Client: A lone tryptophan sits among the acidic, glycine-rich loops of this site, on a plasmid pRiA4b ORF-3 family protein from an ANME-2 cluster archaeon.

Target: MEDEKVYMFKAALKHRKKSWFHIEIMGNQTLGDFDYIMREAFNHDIWDHLSEFFSGRAWKSKGYGEIDPDGGGSGSKKLIYQLALSEGDKLEYVYDFGDDIQHVITLESIAEPENEVEYPRIISRNKTR

Starting 80-residue minibinder: MISREEALEIVADASPEVRRAFFRLYELLRKARRQGSDEEMREAAEELLNILGEAADQGDPVAERALAEGLRMVSRVLNQ

Computed backbone of the complex, before any changes:
């Protein structure tokens, strides 16, 4: 079942693509969960600013709804598997609508979860960050 | 409050300063609507409106629209 699979994404700053991470998240986890680990990975403020995931290009493609650390954002509850992604598909993510910090996210694999592993997690990064 | 899409349309061609001030105001007012306002929030809103107003005074038409909408949002959120 796709909701019980692990999605591995490569996430990178759009303007500095050498700043990237591999992130794993379960299909039954939310875009709110993805937002949290994106903020952790890129050292964004986890308590401030709106963010949003887009089905393609930021601000041009359909957005899944804003994510608000204070609650009430319409995009937080969508499940990863409900995005119906295939390997190779790209999303974009914006942190801070004022500063418009854009990221490209590529789905690289869908696999079975590992026993005794907690998700989401950061599993690798570029050392030059 | 206006949607994030309406907000983006207002500042689509804004300078970075105007866009940042407008979205900081938008975020502040979302929080005030959910949690209520206090004097610190009112002071922050006034500072952000002053930033938009200074840009509008310099003849920036995007800042004029952002200021107009900012004033409407502040009135609806902080005067209730």
């Amino acid at each position: 079942m796709e909701d019980e699979k692990v999605y591995m994404f490569k996430a990178a700053l759009k303007h500095r693509k050498k700043s990237w991470f591999h992130i794993e998240i379960m299909g039954n986890q939310t875009l709110g969960d993805f937002d949290y680990i994106m903020r952790e990975a890129f050292n964004h403020d986890i308590w401030d600013h709106l963010s949003e995931f887009f089905s393609g290009r930021a601000w041009k493609s359909k957005g899944y709804g804003e994510i608000d650390p204070d609650g009430g954002g319409s995009g937080s509850k969508k499940l990863i598997y409900q995005l119906a992604l295939s390997e190779g598909d790209k999303l974009e993510y914006v942190y801070d609508f004022g500063d418009d910090i854009q990221h490209v996210i590529t789905l690289e694999s869908i696999a079975e979860p590992e026993n005794e592993v907690e998700y989401p997690r950061i599993i690798s990064r570029n050392k030059t960050r | 409050m206006i949607s994030r899409e309406e907000a983006l349309e207002i500042v689509a061609d804004a300078s970075p300063e105007v866009r940042r001030a407008f979205f900081r105001l938008y975020e502040l007012l979302r929080k005030a609507r959910r949690q209520g306002s206090d004097e610190e929030m009112r002071e922050a809103a006034e500072e952000l409106l002053n930033i938009l107003g200074e840009a509008a005074d310099q003849g920036d038409p995007v800042a004029e629209r952002a200021l107009a909408e900012g004033l409407r949002m502040v009135s609806r959120v902080l005067n209730q």

Consultant: Every structure and outcome here is computed, with no measured affinity behind it. All changes are to the binder, and each trial is compared with the working design, the best so far.

Client: Verdict on R30→A?

Consultant: Strongly detrimental, by prediction. R30, on binder helix 2, lies against target L50 and E66 and forms salt bridges with E66 and D68. Alanine has neither the reach nor the charge, and no reliable pose emerges.

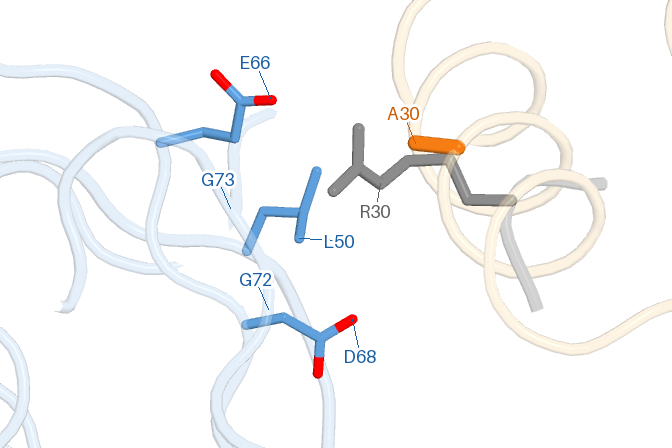
R30→A near target L50, E66 and D68, with the old side chain gray, the new orange and target residues blue. In every panel, a dashed line is a polar contact in that particular model; only those that persist from model to model count as bonds in the text.

Client: Which way does binding move with R30→V?

Consultant: Sharply downward in the model, again without a dependable pose. Valine offers more nonpolar surface than alanine but cannot pair with the target's acids, suggesting that this position needs a long, positive side chain.

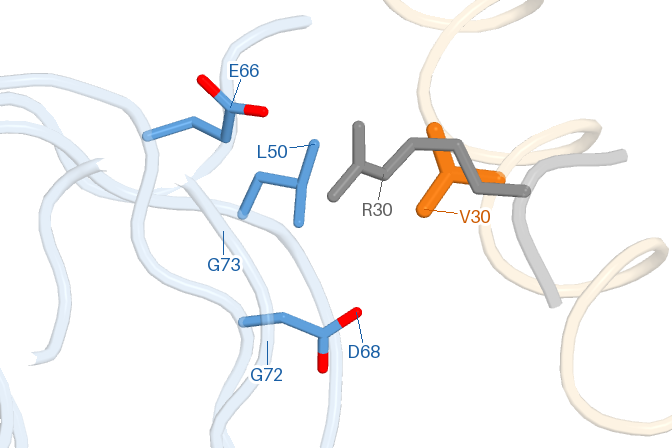
R30→V near target L50, E66 and D68.

Client: How does R24→Y change affinity?

Consultant: The prediction is that it lowers it. This helix 2 arginine trades its salt bridge with target D48 for tyrosine contacts with target H49 and D96, including a hydrogen bond to D96. Binder R19 also loses touch with target G98. The new contacts apparently fail to compensate.

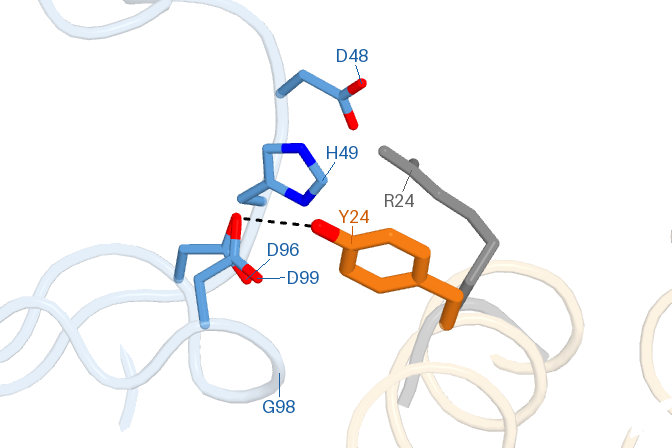
R24→Y near target D48, H49 and D96.

Client: Should I expect R34→V with Q35→H to boost binding?

Consultant: No, expect a steep decline, with no trustworthy pose. Farther along helix 2, R34 hydrogen-bonds to the backbone of target D70 and G71, while Q35 only grazes D70. Valine's side chain cannot make those bonds, a plausible cause, though the two changes are not separated.

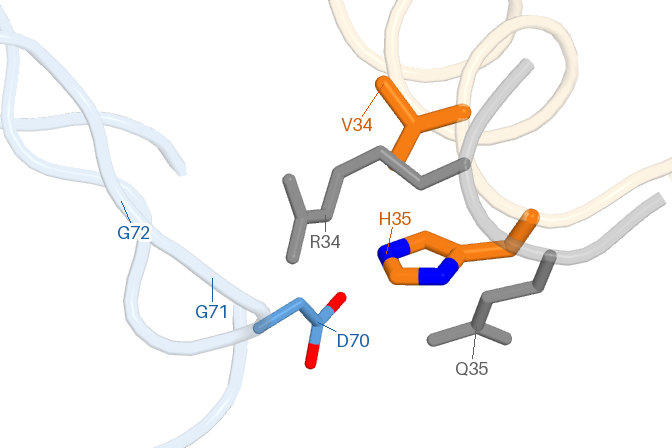
R34→V and Q35→H near target D70 and G71.

Client: Can E27→S with K31→N be regarded as beneficial?

Consultant: No, the pair is predicted to be very detrimental, leaving the pose uncertain. Although close to the like charges of target D48 and D96, binder E27 hydrogen-bonds to target H49 and the L50 backbone. K31 just brushes target D70. Serine may be too short, or losing lysine's charge may matter.

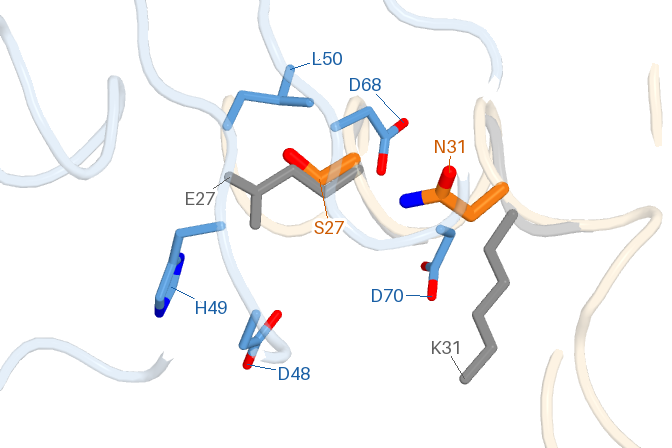
E27→S and K31→N overlaid on the earlier pose, near target H49, L50 and D70.

Client: Verdict on F23→E with R34→E?

Consultant: Heavily detrimental in the model, with no convincing placement. F23, on helix 2, rests against target F97 and G98, and R34 donates hydrogen bonds to the target's D70 loop. Glutamate suits neither job, and both changes bring negative charge toward an acidic surface.

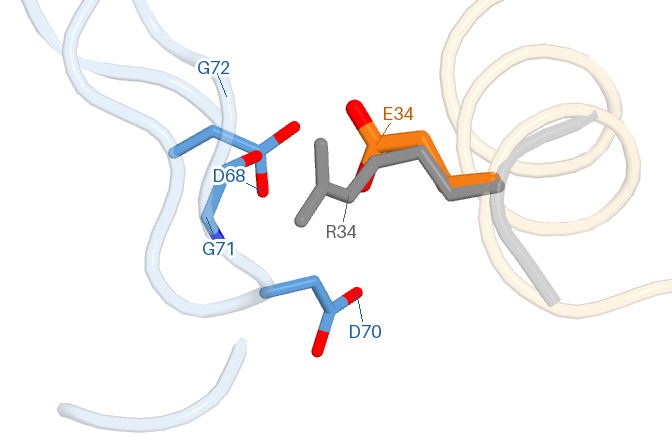
R34→E overlaid on the earlier pose, near target D68, D70 and G71.

Client: Which direction for F23→P?

Consultant: Predicted binding falls a long way, and the pose becomes unreliable. Proline removes the aromatic contact with target F97 and G98, but it also tends to disrupt helices, so either effect could be responsible.

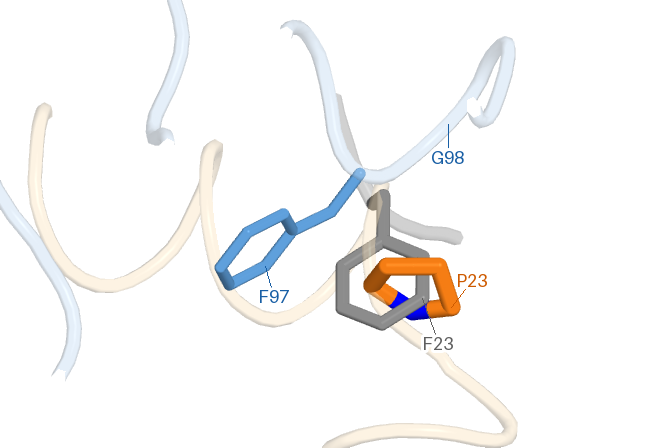
F23→P near target F97 and G98.

Client: What do R4→G and R34→E together do to affinity?

Consultant: They probably lower it greatly, with no credible pose predicted. R4, on helix 1, lies across target E52, G65, E66 and F97, pairing with both glutamates. Glycine gives all that up, while the other change reverses a charge near target D70. The blame cannot be divided.

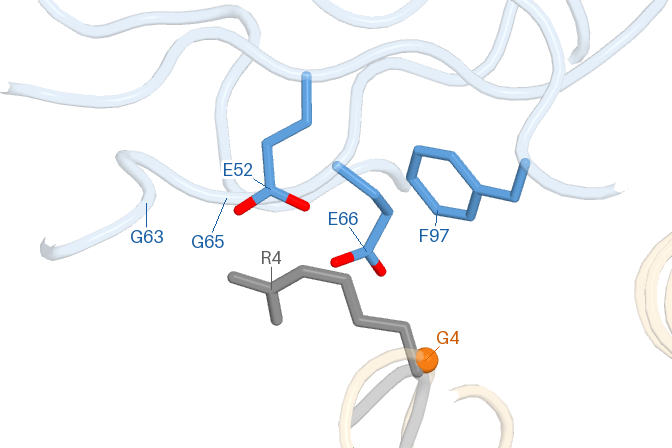
R4→G overlaid on the earlier pose, near target E52, G65, E66 and F97.

Client: Should I expect a boost from R4→P with R20→E?

Consultant: No, a large decline is predicted, and no placement is convincing. Proline cannot cover R4's patch and may strain helix 1. On helix 2, glutamate turns R20's salt bridge with target D99 into a likely repulsion.

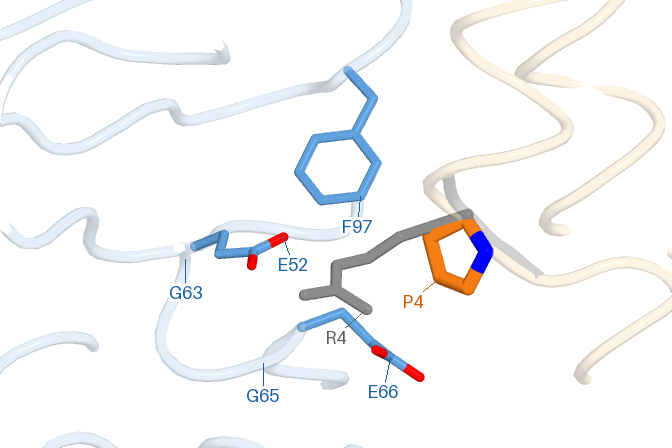
R4→P overlaid on the earlier pose, near target E52, E66 and F97.

Client: Can A12→E be considered beneficial?

Consultant: Yes, it improves predicted binding and becomes the working design. Neither alanine nor glutamate at this binder loop position touches the target consistently, so the contacts do not explain the gain.

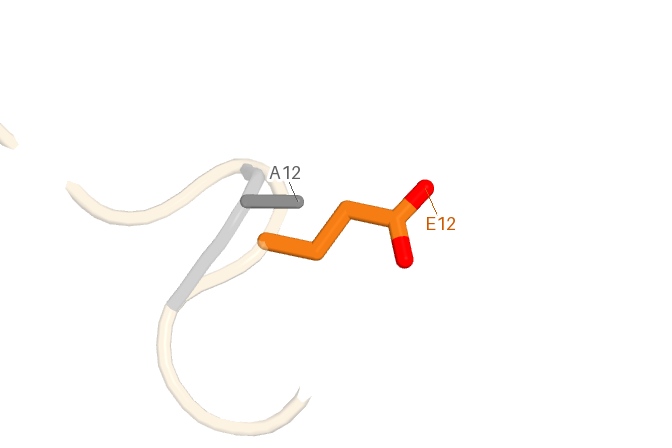
A12→E, with no target residue close enough to be drawn.

Client: Verdict on L8→G with F23→E?

Consultant: Very detrimental, as modelled. L8, on helix 1, leans on the target's tryptophan, W59, and F23 on target F97 and G98. The binder adopts a different pose in which neither replacement keeps steady contact, plausibly because two hydrophobic supports go at once.

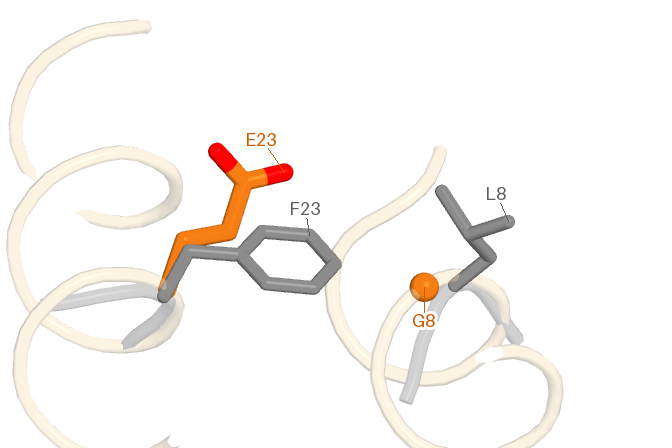
L8→G and F23→E, with the old binder overlaid on the new pose and no target residue close enough to be drawn.

Client: Which way does R24→K move binding?

Consultant: Steeply downward, the model says. In the working design, R24 now touches target H49 and bridges to D96 and D99. Lysine keeps both salt bridges but loses H49. Binder R19 and F23 lose contacts in the target's F97–G98 stretch, while binder R20 and E27 gain some. Since tyrosine also does worse, arginine's combination of charge and shape may matter.

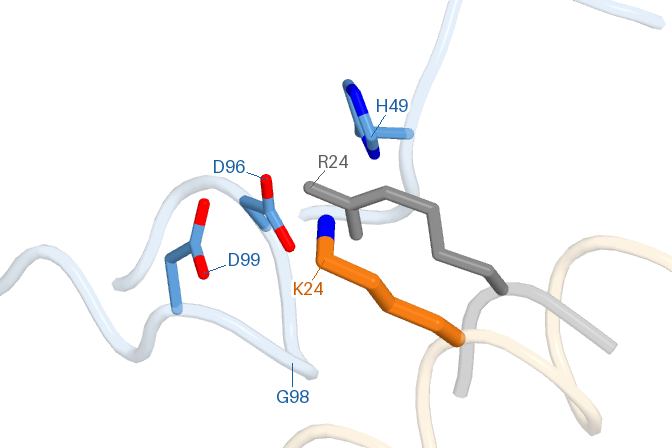
R24→K near target H49, D96 and D99.

Client: How does Q35→H with M41→K change affinity?

Consultant: The pair is predicted to raise it, and both are carried forward. Where glutamine only grazes target D70, histidine forms a hydrogen bond. Position 41, on helix 3, has no lasting target contact either way. The bond may help, and hints that R34→V caused the earlier loss, but histidine is not tested alone.

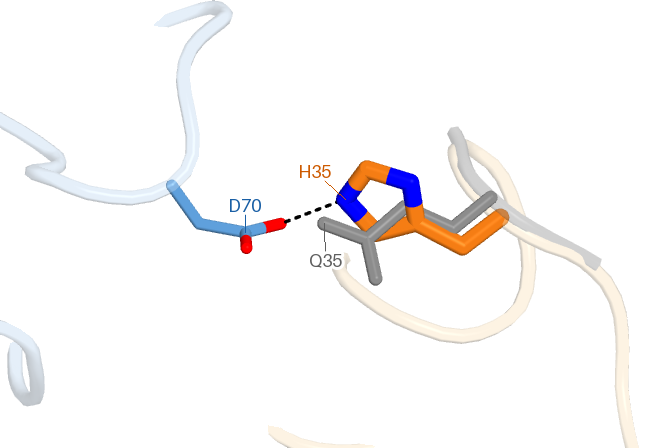
Q35→H near target D70.

Client: Should I expect R4→Y with L8→V to boost binding?

Consultant: Yes, a boost is predicted, and both join the working design. Tyrosine covers the same target patch as arginine, exchanging two salt bridges for a hydrogen bond to E52. Valine still meets target W59. Binder R34 gains a salt bridge with target D70, while binder E27 lets go of target L50. Coverage may matter more than charge at position 4, though the credit belongs to the pair.

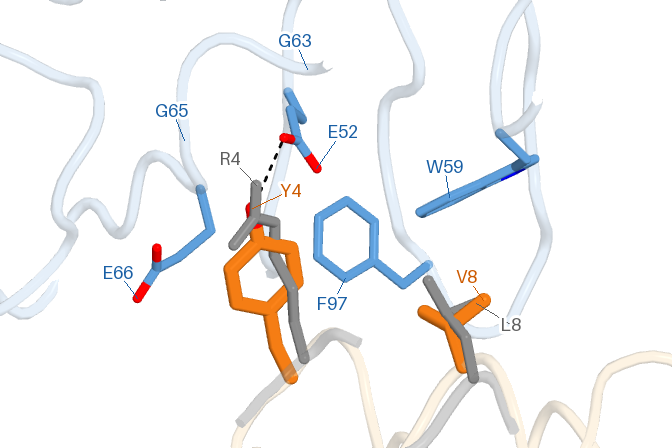
R4→Y and L8→V near target E52, W59, E66 and F97.

Client: Can E27→H be regarded as beneficial?

Consultant: No, it is predicted to be strongly detrimental. Glutamate hydrogen-bonds to target H49. Histidine removes the like-charge pairing, bonds to target D48, D68 and the H49 backbone, and touches L50. However, binder R34 loses its bridge to target D70, and binder R19 its contact with target D100. Local gains may disturb the wider fit, but the contacts do not clearly explain so large a drop.

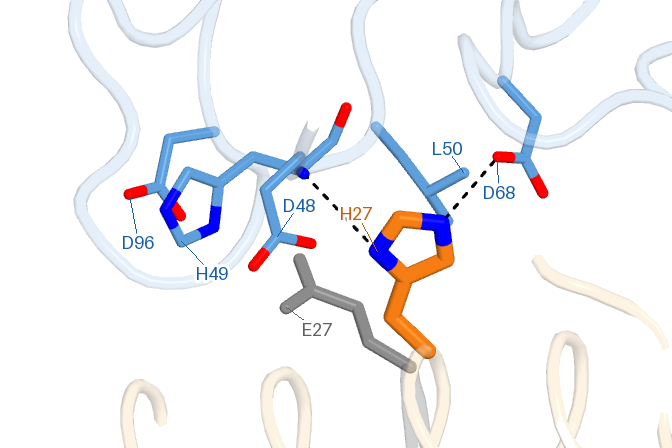
E27→H near target D48, H49, L50 and D68.

Client: Verdict on E27→R with R34→F?

Consultant: Severely detrimental by prediction, with no reliable pose. Arginine might seem suited to the nearby target acids, but it replaces glutamate's bond to H49. Phenylalanine cannot reproduce R34's backbone hydrogen bond or salt bridge with target D70. Either could account for the loss.

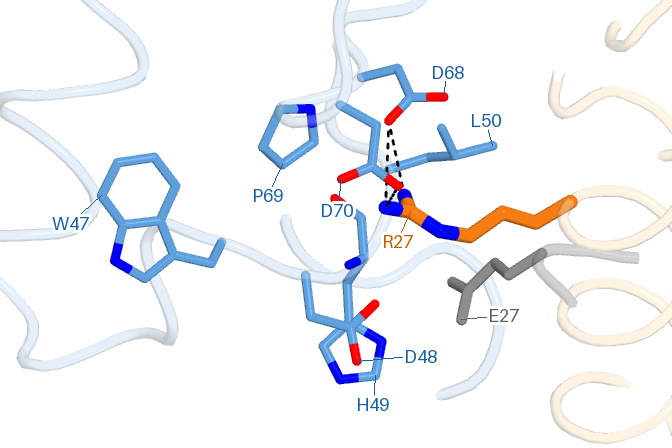
E27→R near target D48, H49 and D68.

Client: Which design comes out best?

Consultant: The one carrying R4→Y, L8→V, A12→E, Q35→H and M41→K. Its modelled interface is confident, and its predicted binding is far better than the starting design's.

Its sequence: MISYEEAVEIVEDASPEVRRAFFRLYELLRKARRHGSDEEKREAAEELLNILGEAADQGDPVAERALAEGLRMVSRVLNQ

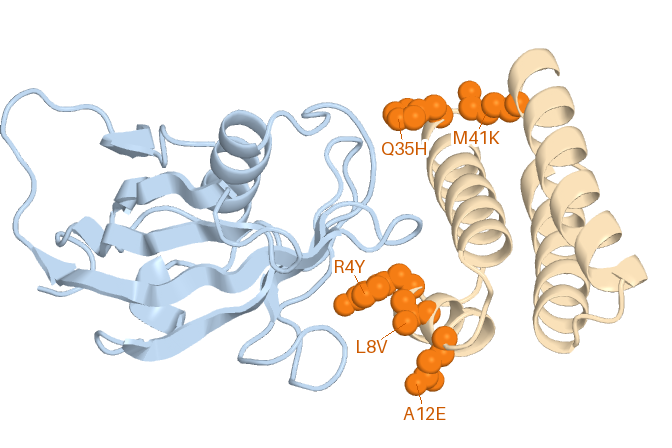
The whole final complex, with the target pale blue, the binder pale orange and changed side chains as orange spheres.

Client: What does this target want from a binder?

Consultant: The predictions favor a helix 2 rich in arginine. Keep R30 facing target E66 and D68, R24 facing D96 and D99, and R34 at D70, with H35 bonding there too. Binder R20 and K31 pair with target D99 and D48, and R19 bonds to the F97 backbone, though these three are not tested individually.

Alongside those charges, the predictions favor nonpolar contacts: binder F23 on target F97 and G98, V8 on W59, and the untested Y26 on L50. Position 4 does well with a large side chain that covers its patch and bonds to target E52, as tyrosine does.

Avoid shortening R30, swapping R24 even for lysine, or putting proline at 23. Acids at 20, 23 or 34 and glycine or proline at 4 also fare badly, though only in combinations. Finally, the predictions favor keeping binder E27 against target H49: despite its acidic neighbors, every variant that replaces it does far worse.